# Antibody Fv variants against a bacterial thioredoxin family protein

The binder covers the exposed face of a helix rich in lysine and arginine, together with the loop before it and a neighbouring strand. This surface belongs to a bacterial thioredoxin family protein, and the binder is an antibody Fv. All structures and changes in binding here come from computation, not measurement.

Target sequence: MEIKVLGTGCPNCITLEKRVQRAVKESGIIANITKIEDIEKIMEYDVMSTPALVIDEKILIKGRVPSVDEIKELLNNKVISFNPQIRT

Starting Fv: VH: QVQLVQSGAEVKKPGASVKVSCKASGYTFLDSYMHWVRQAPGQGLEWIGYISAFVGLSYYNQKFKNRVTMTRDTSTSTAYMELSRLRSEDTAVYYCARDDLDDDDNPGQFKIWGQGTTLTVSS VL: DIQMTQSPSSLSASVGDRVTITCKASQSISYGGTNDLNWYQQKPGKAPKLLIYAASKLESGVPSRFSGSGSGTDFTLTISPVQAEDFATYYCQQGYSVPSTFGAGTKLELK

Here is the predicted structure of the unmutated complex.
């Protein structure tokens, strides 16, 4: 699982960075967390507002900072969605 | 018993590099951001950057961006700061300081500081 | 970058005095109802010591003669009454955004 935090050094961006790390740590999942700070690279995701949360190249949150619990739910739903055998 | 212990004093020539270590004990290293702050003789405090212990996310003050690298080793609970292409104005005491990962809405308060590492850069 | 303007640069006081140090941020450092302004004390040859965080909250183990106030851009550290061990340099610092920045410091000297 590849998690990307898109944003510069603003308060919201730092808060998202911390909350994503807490959510991954508390969930116990295996994930690579990276940060995209370069404005040109951020614009490649076609994101008009920061911070943004990207998981496996899908933009899940933009322009706001979710709670730790909300992020944990997104991580759990992504794991279920990645393993679609439940559909059948 | 919570403490940060830094490596010893360094004397370097211009153009060299220095790597300072900061070993944490008495708390969970993975629950921390490690900041680096310097103080030139007779001067104030200057923030250099941070690294998160959990995954190694970092941010460098633009003043140092092309000359500083921050790393950490979670197995030894140690953070590192490397400064390259040294010049005489890099002569300072370099501090590591702990910021808590769990501080959601009050980031960037430095509760615990290392003892400082003196760097002298002279020709 | 947020600039922190601290004043005065130095002041002299006697034991028992009330002293006031000010810190002004170049823009608001308030987020979610919290002011991310911290105060540190530094004695020669020693690392800084956190005194006040969130503008007004006293760090554990810090004497109650230290107090902080202010919001938005304008902040104050008050020491009352000054004790012999309080002669040191004081710094404000914003933790609101990166790069984190410090005031230039205020040296409190014995009169």
């Amino acid at each position: 699982m590849e998690i990307k935090v898109l944003g510069t050094g603003c308060p919201n961006c730092i808060t998202l960075e911390k909350r994503v790390q807490r959510a991954v740590k508390e969930s116990g999942i295996i994930a690579n967390i990276t940060k995209i700070e370069d404005i040109e690279k951020i614009m490649e995701y076609d994101v008009m507002s920061t911070p943004a949360l990207v998981i496996d190249e899908k933009i899940l949150i933009k322009g706001r900072v979710p709670s730790v619990d909300e992020i944990k739910e997104l991580l759990n739903n992504k794991v279920i969605s990645f393993n679609p055998q439940i559909r059948t | 018993q919570v403490q940060l212990v830094q490596s010893g004093a360094e004397v370097k020539k211009p153009g060299a590099s220095v790597k300072v270590s900061c070993k944490a004990s008495g708390y969970t290293f993975l629950d921390s951001y490690m900041h680096w702050v310097r103080q030139a003789p007779g001067q104030g405090l200057e923030w250099i950057g941070y690294i998160s212990a959990f995954v190694g996310l970092s941010y460098y003050n633009q003043k140092f961006k092309n000359r500083v690298t921050m790393t950490r080793d979670t197995s030894t609970s140690t953070a590192y700061m490397e400064l390259s292409r040294l010049r005489s104005e890099d002569t300072a005491v370099y501090y590591c300081a702990r910021d808590d990962l769990d501080d959601d809405d009050n980031p960037g308060q430095f509760k615990i500081w290392g003892q400082g590492t003196t760097l002298t850069v002279s020709s | 970058d947020i600039q922190m303007t601290q004043s005065p640069s130095s002041l002299s006081a006697s034991v028992g005095d009330r002293v006031t140090i000010t810190c002004k941020a170049s823009q608001s450092i308030s987020y979610g109802g919290t002011n991310d302004l911290n105060w540190y004390q530094q004695k020669p040859g020693k690392a800084p010591k956190l005194l006040i965080y969130a503008a007004s909250k006293l760090e554990s183990g810090v004497p109650s003669r230290f107090s902080g106030s202010g919001s938005g851009t304008d902040f104050t550290l008050t020491i009352s009454p000054v004790q012999a061990e309080d002669f040191a340099t004081y710094y404000c610092q914003q933790g609101y955004s990166v790069p984190s920045t410090f005031g230039a410091g205020t040296k409190l000297e014995l009169k």

Numbering is sequential along each chain. Binder residues are marked HC (heavy chain) or LC (light chain), and unmarked residues are the target's. Each variant is built on, and compared with, the incumbent, the best design so far.

## 1. HC Y33H/LC Y96F

Should the binder carry HC Y33H/LC Y96F, its predicted affinity falls sharply. In the starting design, HC Tyr33 hydrogen-bonds to Glu17 and Gln21 and lies against Lys18, while LC Tyr96 rests on Pro11. The variant cannot be placed reliably. The shorter histidine may miss those polar partners, but neither edit is tested alone.

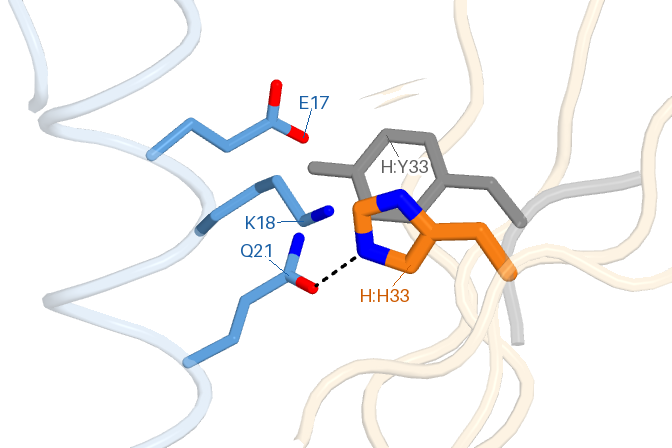
HC Y33H beside Glu17, Lys18 and Gln21, with the old side chain gray, the new one orange and target residues blue. Each close-up shows one of several predicted models, with close polar atoms joined by dashes; only those that persist from model to model count as bonds in the text.

## 2. HC F54S/V55L

HC F54S/V55L appears highly detrimental to predicted binding. HC Phe54 covers Gln21 and Lys25, and HC Val55 sits against Gln21 and Ile33. No dependable complex emerges after the edits. Serine plausibly gives up the ring's broad nonpolar contact, though leucine may also fit poorly.

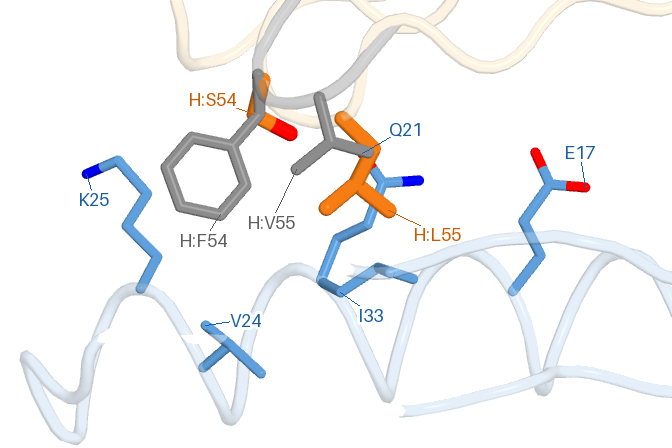
HC F54S/V55L, overlaid on the incumbent's pose, near Gln21, Val24, Lys25 and Ile33.

## 3. HC D99Y/LC Y96F/LC S97T

Entry note: HC D99Y/LC Y96F/LC S97T is predicted to bind far less tightly than the incumbent. HC Asp99 forms a salt bridge with Lys18, and both LC residues contact Pro11. The new geometry is uncertain, but a bulky, neutral tyrosine cannot keep that charge pair, which may contribute.

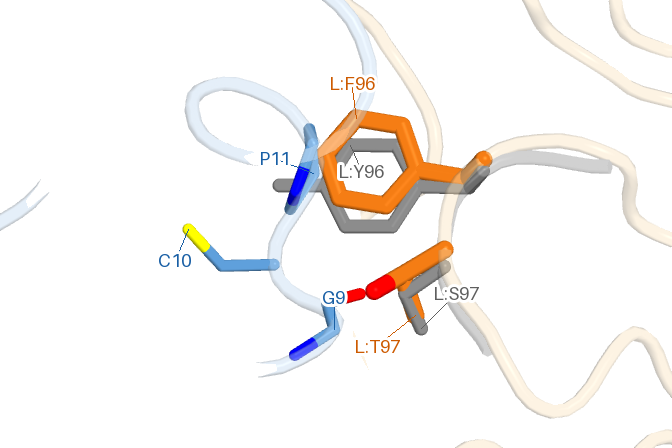
LC Y96F/S97T, overlaid on the incumbent's pose, near Gly9, Cys10 and Pro11.

## 4. HC Y33Q/D100W/D104Q

In silico, HC Y33Q/D100W/D104Q should lower affinity greatly. The edits remove the HC Tyr33 ring and the HC Asp104 charge that pairs with Arg22, and add bulk where HC Asp100 makes a backbone hydrogen bond to Lys18. With no trustworthy structure, any of these could be responsible.

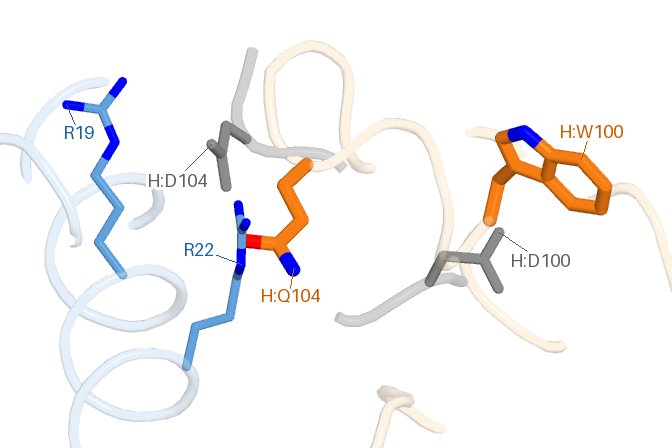
HC D100W/D104Q, overlaid on the incumbent's pose, near Arg19 and Arg22.

## 5. HC S58T

Should the binder carry HC S58T, its affinity is expected to rise. Threonine keeps serine's backbone hydrogen bond to Lys35, while neighbouring HC Leu57 loses contact with Ile33. The contacts do not explain the gain, although a branched side chain might steady the local backbone. This variant becomes the incumbent.

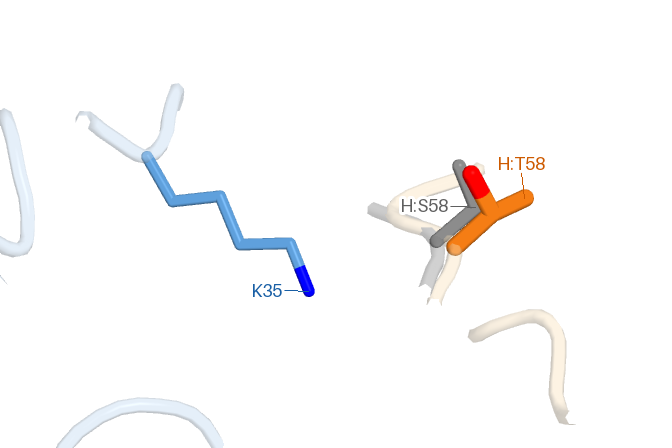
HC S58T beside Lys35.

## 6. HC Y33R/HC V55T/LC S100V

HC Y33R/HC V55T/LC S100V appears severely detrimental to modelled binding. HC Val55 leans on Gln21 beforehand, and LC Ser100 has no lasting target contact. The new contacts are unresolved. Arginine in place of HC Tyr33 would bring positive charge near Lys18, a possible penalty beyond losing the ring.

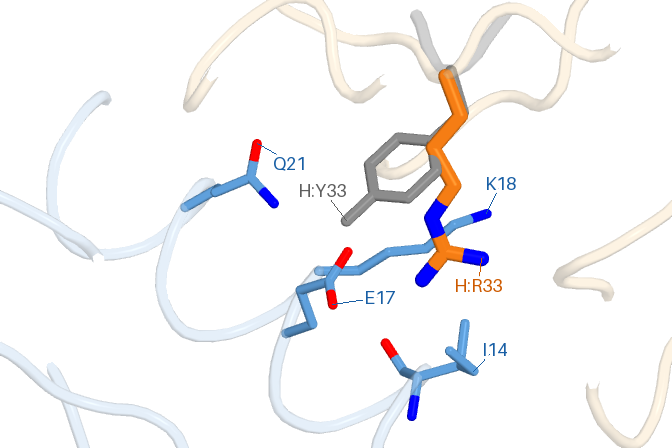
HC Y33R, overlaid on the incumbent's pose, near Ile14, Glu17, Lys18 and Gln21.

## 7. HC F54L/HC P107K/LC G95S

Entry note: HC F54L/HC P107K/LC G95S is computed to bind less tightly than the incumbent. HC Leu54 still meets Gln21 and Lys25 but misses Val24, which phenylalanine reaches. HC Pro107 lies against Ile14 and Lys18, whereas lysine only grazes Lys18, perhaps through charge repulsion. LC position 95 makes no steady contact either way.

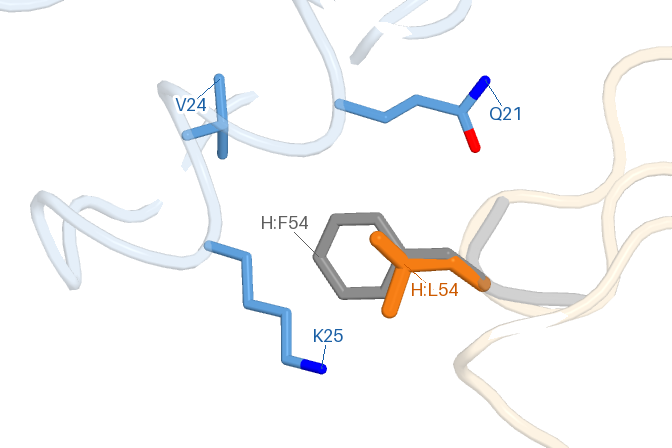
HC F54L beside Gln21, Val24 and Lys25.

## 8. HC S52G/V55T/Y59F

In silico, HC S52G/V55T/Y59F should lower affinity substantially. Glycine loses the HC Ser52 hydrogen bond to Gln21, and HC Phe59 keeps Glu37 but drops Gly9. HC Thr55 adds hydrogen bonds to Gln21, yet backbone bonds from HC Asp100 to Lys18 and HC Asp104 to Thr15 disappear. The new bonds apparently fail to offset the losses.

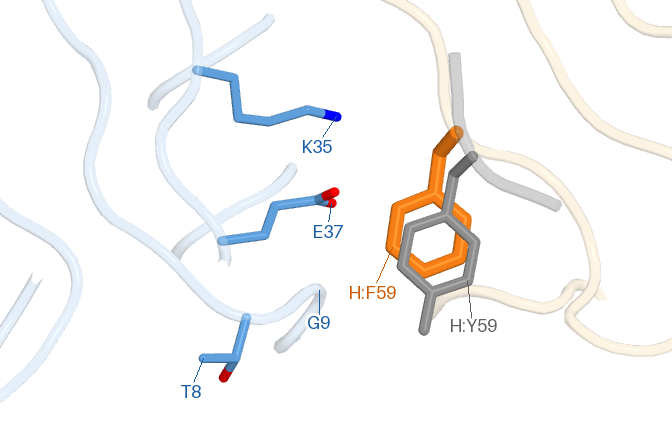
HC Y59F beside Thr8, Gly9, Lys35 and Glu37.

## 9. HC L30T

Should the binder carry HC L30T, its predicted affinity holds about steady. Leucine has no stable contact, whereas threonine's hydroxyl hydrogen-bonds to Lys25. Elsewhere, LC Tyr31 gains contacts with Pro11 and Thr15 as HC Asp104 loosens against Thr15 and Arg19, so the changes may cancel. The incumbent stays.

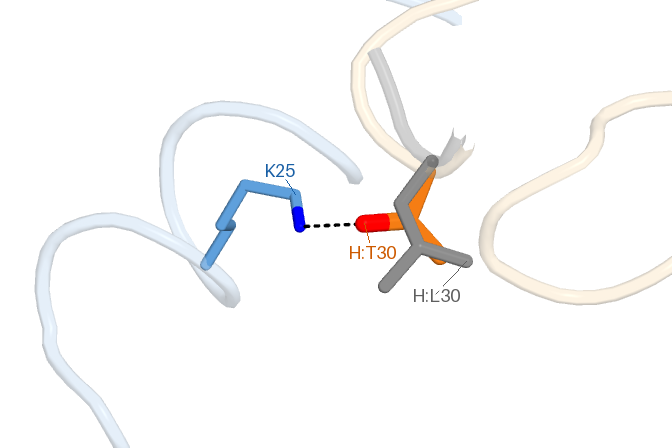
HC L30T beside Lys25.

## 10. HC L101F

HC L101F appears detrimental to computed binding. Leucine nestles among Lys18, Gln21 and Arg22, and phenylalanine additionally reaches Lys25. However, the HC Asp102 salt bridge to Arg22 is lost, along with backbone bonds to Lys18 and Thr15. The larger ring probably displaces its loop's polar contacts.

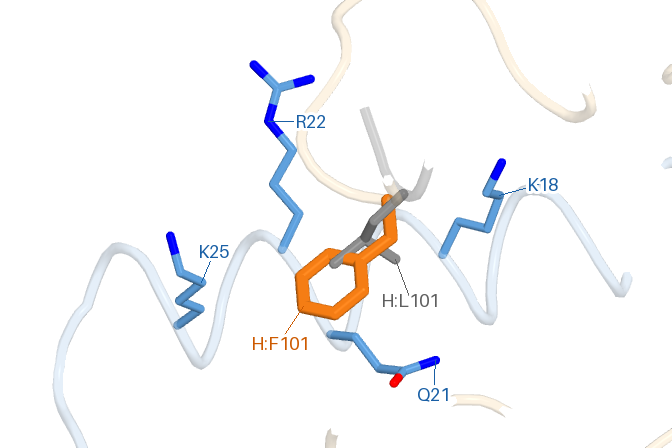
HC L101F beside Lys18, Gln21, Arg22 and Lys25.

## 11. LC Y31L/V98L

Entry note: LC Y31L/V98L is predicted to bind more tightly than the incumbent. LC Leu98 retains valine's main-chain hydrogen bond with Gly9 and extends to Ile14. LC Tyr31 rests against Asn12, whereas leucine merely brushes Pro11 and Asn12. The hydrophobic contact with Ile14 may help, though the edits are not separated. Both carry forward.

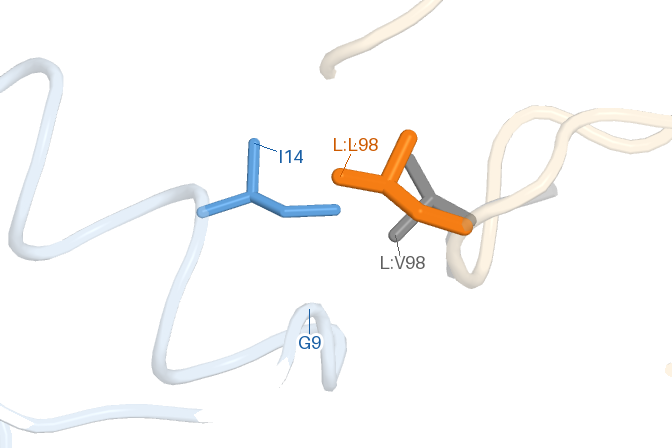
LC V98L beside Gly9 and Ile14.

## 12. HC D31Y/D99Q/D104S

In silico, HC D31Y/D99Q/D104S should lower affinity steeply. In the incumbent, HC Asp31 pairs with Lys25, HC Asp99 with Lys18, and HC Asp104 with Arg19 and Arg22. All the replacements are neutral, and no credible bound arrangement results. This suggests that the basic helix needs acidic partners, without showing which matters most.

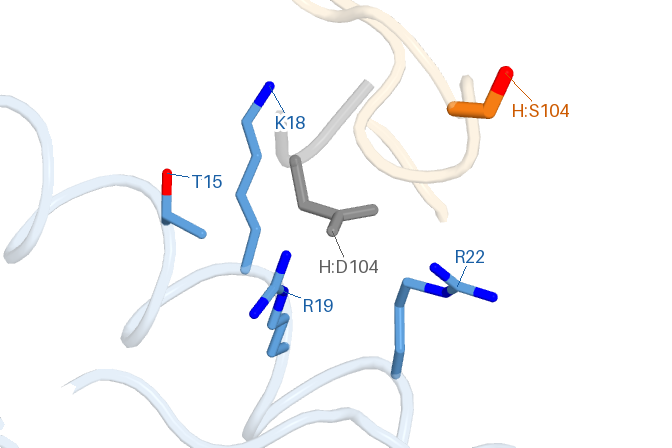
HC D104S, overlaid on the incumbent's pose, near Thr15, Lys18, Arg19 and Arg22.

## 13. HC L30T/L57V/L101F

Should the binder carry HC L30T/L57V/L101F, a large fall in affinity is predicted. HC Thr30 bonds to Lys25, but HC Val57 trades leucine's Glu17 and Ile33 contacts for Lys35, and HC Phe101 retains only Gln21. Hydrogen bonds to Lys35 and the HC Asp102 salt bridge also vanish, so both strand and helix seem less well held.

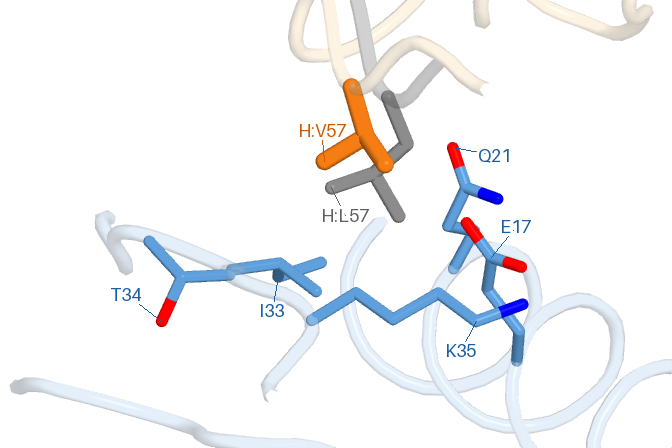
HC L57V beside Glu17, Gln21, Ile33, Thr34 and Lys35.

## 14. HC Y33F/Y50F

HC Y33F/Y50F appears strongly detrimental to predicted binding. Only the hydroxyls are removed: that of HC Tyr33 bonds to Glu17 and Gln21, and that of HC Tyr50 to Glu17 and Lys35. The variant's placement is unreliable, but the result implies that at least one hydroxyl matters greatly.

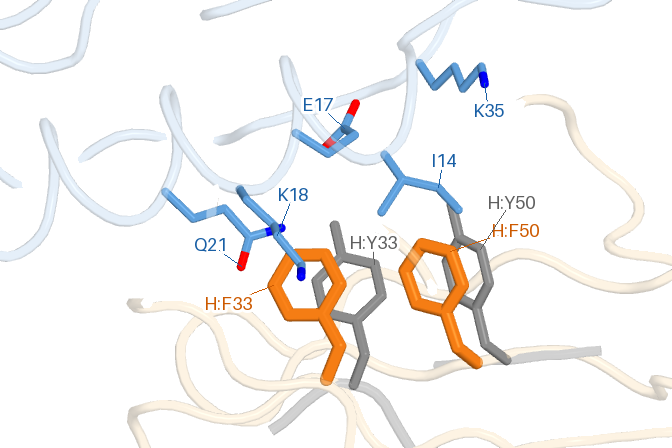
HC Y33F/Y50F beside Ile14, Glu17, Lys18, Gln21 and Lys35.

## 15. HC L30T

Entry note: HC L30T, now alongside LC Y31L/V98L, is modelled to bind about as tightly as the incumbent. A glancing contact with Lys25 becomes a hydrogen bond, while packing lapses between HC Tyr33 and Glu17 and between HC Val55 and Ile33. Bonding to a lysine that water can already satisfy may yield little. The edit is not kept here.

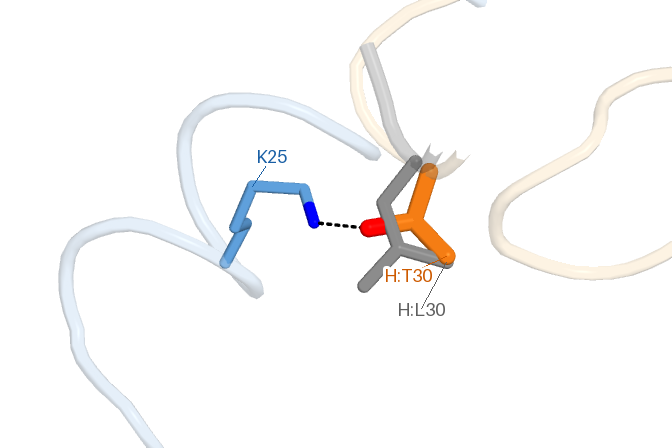
HC L30T beside Lys25.

## 16. HC L57V

In silico, HC L57V should lower affinity. Leucine spans Glu17 on the helix and Ile33 and Thr34 on the strand, whereas the shorter valine meets only Lys35. HC Tyr50 and HC Thr58 lose their hydrogen bonds to Lys35, and added packing nearby seems insufficient to compensate. The incumbent stays.

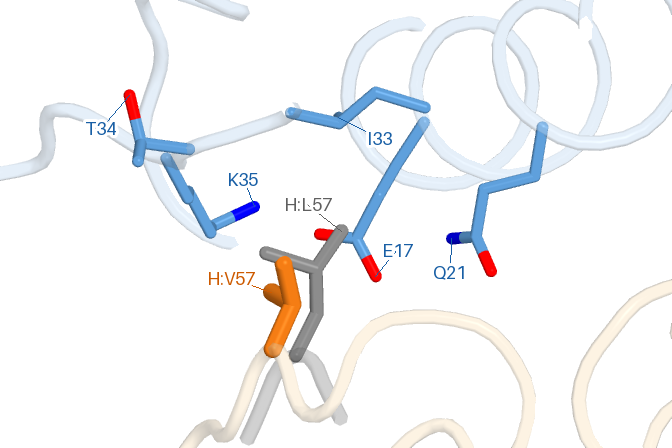
HC L57V beside Glu17, Gln21, Ile33, Thr34 and Lys35.

## 17. HC L30T/HC D102N/LC D36Y

Should the binder carry HC L30T/HC D102N/LC D36Y, its predicted affinity rises. HC Thr30 bonds to Lys25, and LC Tyr36 settles against Pro11, where aspartate makes no steady contact. HC Asn102 surrenders the Arg22 salt bridge and HC Asp104 loosens, but HC Asp103 now touches Thr15 and pairs with Arg19. Since HC L30T alone changes little, the gain probably involves the other edits or their combination. This variant becomes the incumbent.

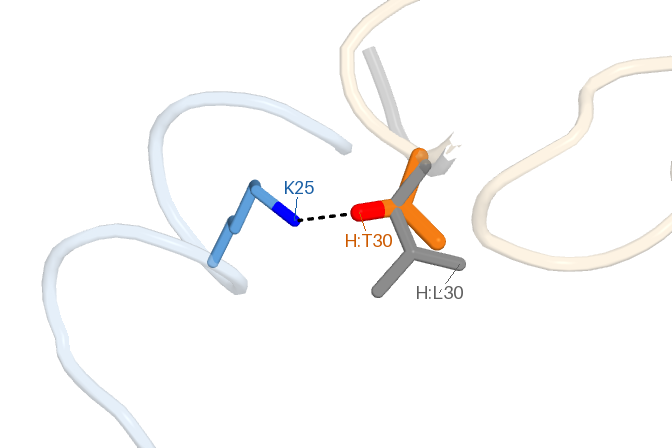
HC L30T beside Lys25.

## 18. HC F54V/LC L31D

HC F54V/LC L31D appears very detrimental to modelled binding. HC Val54 keeps Gln21 but loses phenylalanine's contacts with Val24 and Lys25. LC Leu31 rests on Pro11, whereas aspartate only skims Asn12. Lost nonpolar contact at both ends of the site is a likely cause.

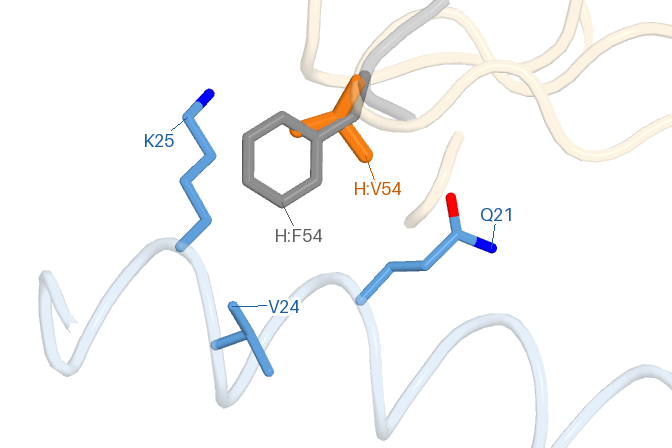
HC F54V beside Gln21, Val24 and Lys25.

## The final design and the target's preferences

Variant 17 is the overall best and is predicted to bind far better than the start. It carries HC L30T/S58T/D102N and LC Y31L/D36Y/V98L.

Final Fv: VH: QVQLVQSGAEVKKPGASVKVSCKASGYTFTDSYMHWVRQAPGQGLEWIGYISAFVGLTYYNQKFKNRVTMTRDTSTSTAYMELSRLRSEDTAVYYCARDDLNDDDNPGQFKIWGQGTTLTVSS VL: DIQMTQSPSSLSASVGDRVTITCKASQSISLGGTNYLNWYQQKPGKAPKLLIYAASKLESGVPSRFSGSGSGTDFTLTISPVQAEDFATYYCQQGYSLPSTFGAGTKLELK

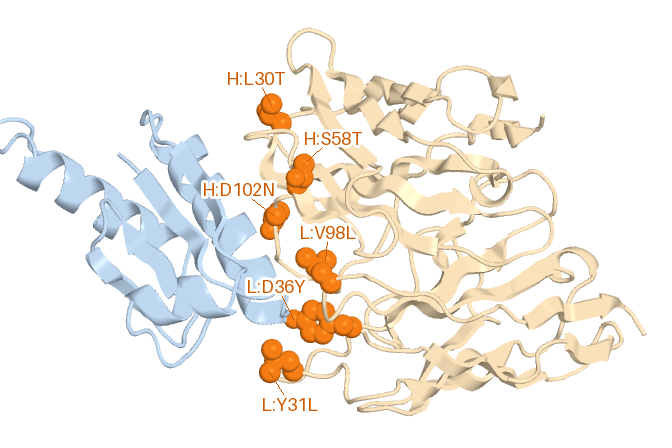
The final complex, with the target pale blue, the binder pale orange and side chains that differ from the start as orange spheres.

At the centre, the predictions favor tyrosines at HC 33 and HC 50, whose hydroxyls engage Glu17, Gln21 and Lys35. They favor acids facing the basic helix: HC Asp31 for Lys25, HC Asp99 for Lys18 and, in the final design, HC Asp103 for Arg19 and Arg22. The acid serving these arginines can apparently shift within its loop.

Around this polar core, the preferred design has phenylalanine at HC 54, leucines at HC 57 and HC 101, and threonine at HC 58. LC Leu31, LC Tyr36 and LC Tyr96 surround Pro11, and LC Leu98 reaches Gly9 and Ile14, though their individual contributions are unresolved.

Single edits argue against valine at HC 57 and phenylalanine at HC 101. Combined edits suggest also avoiding a smaller residue at HC 54, removal of both central hydroxyls, and neutralizing several helix-facing aspartates together.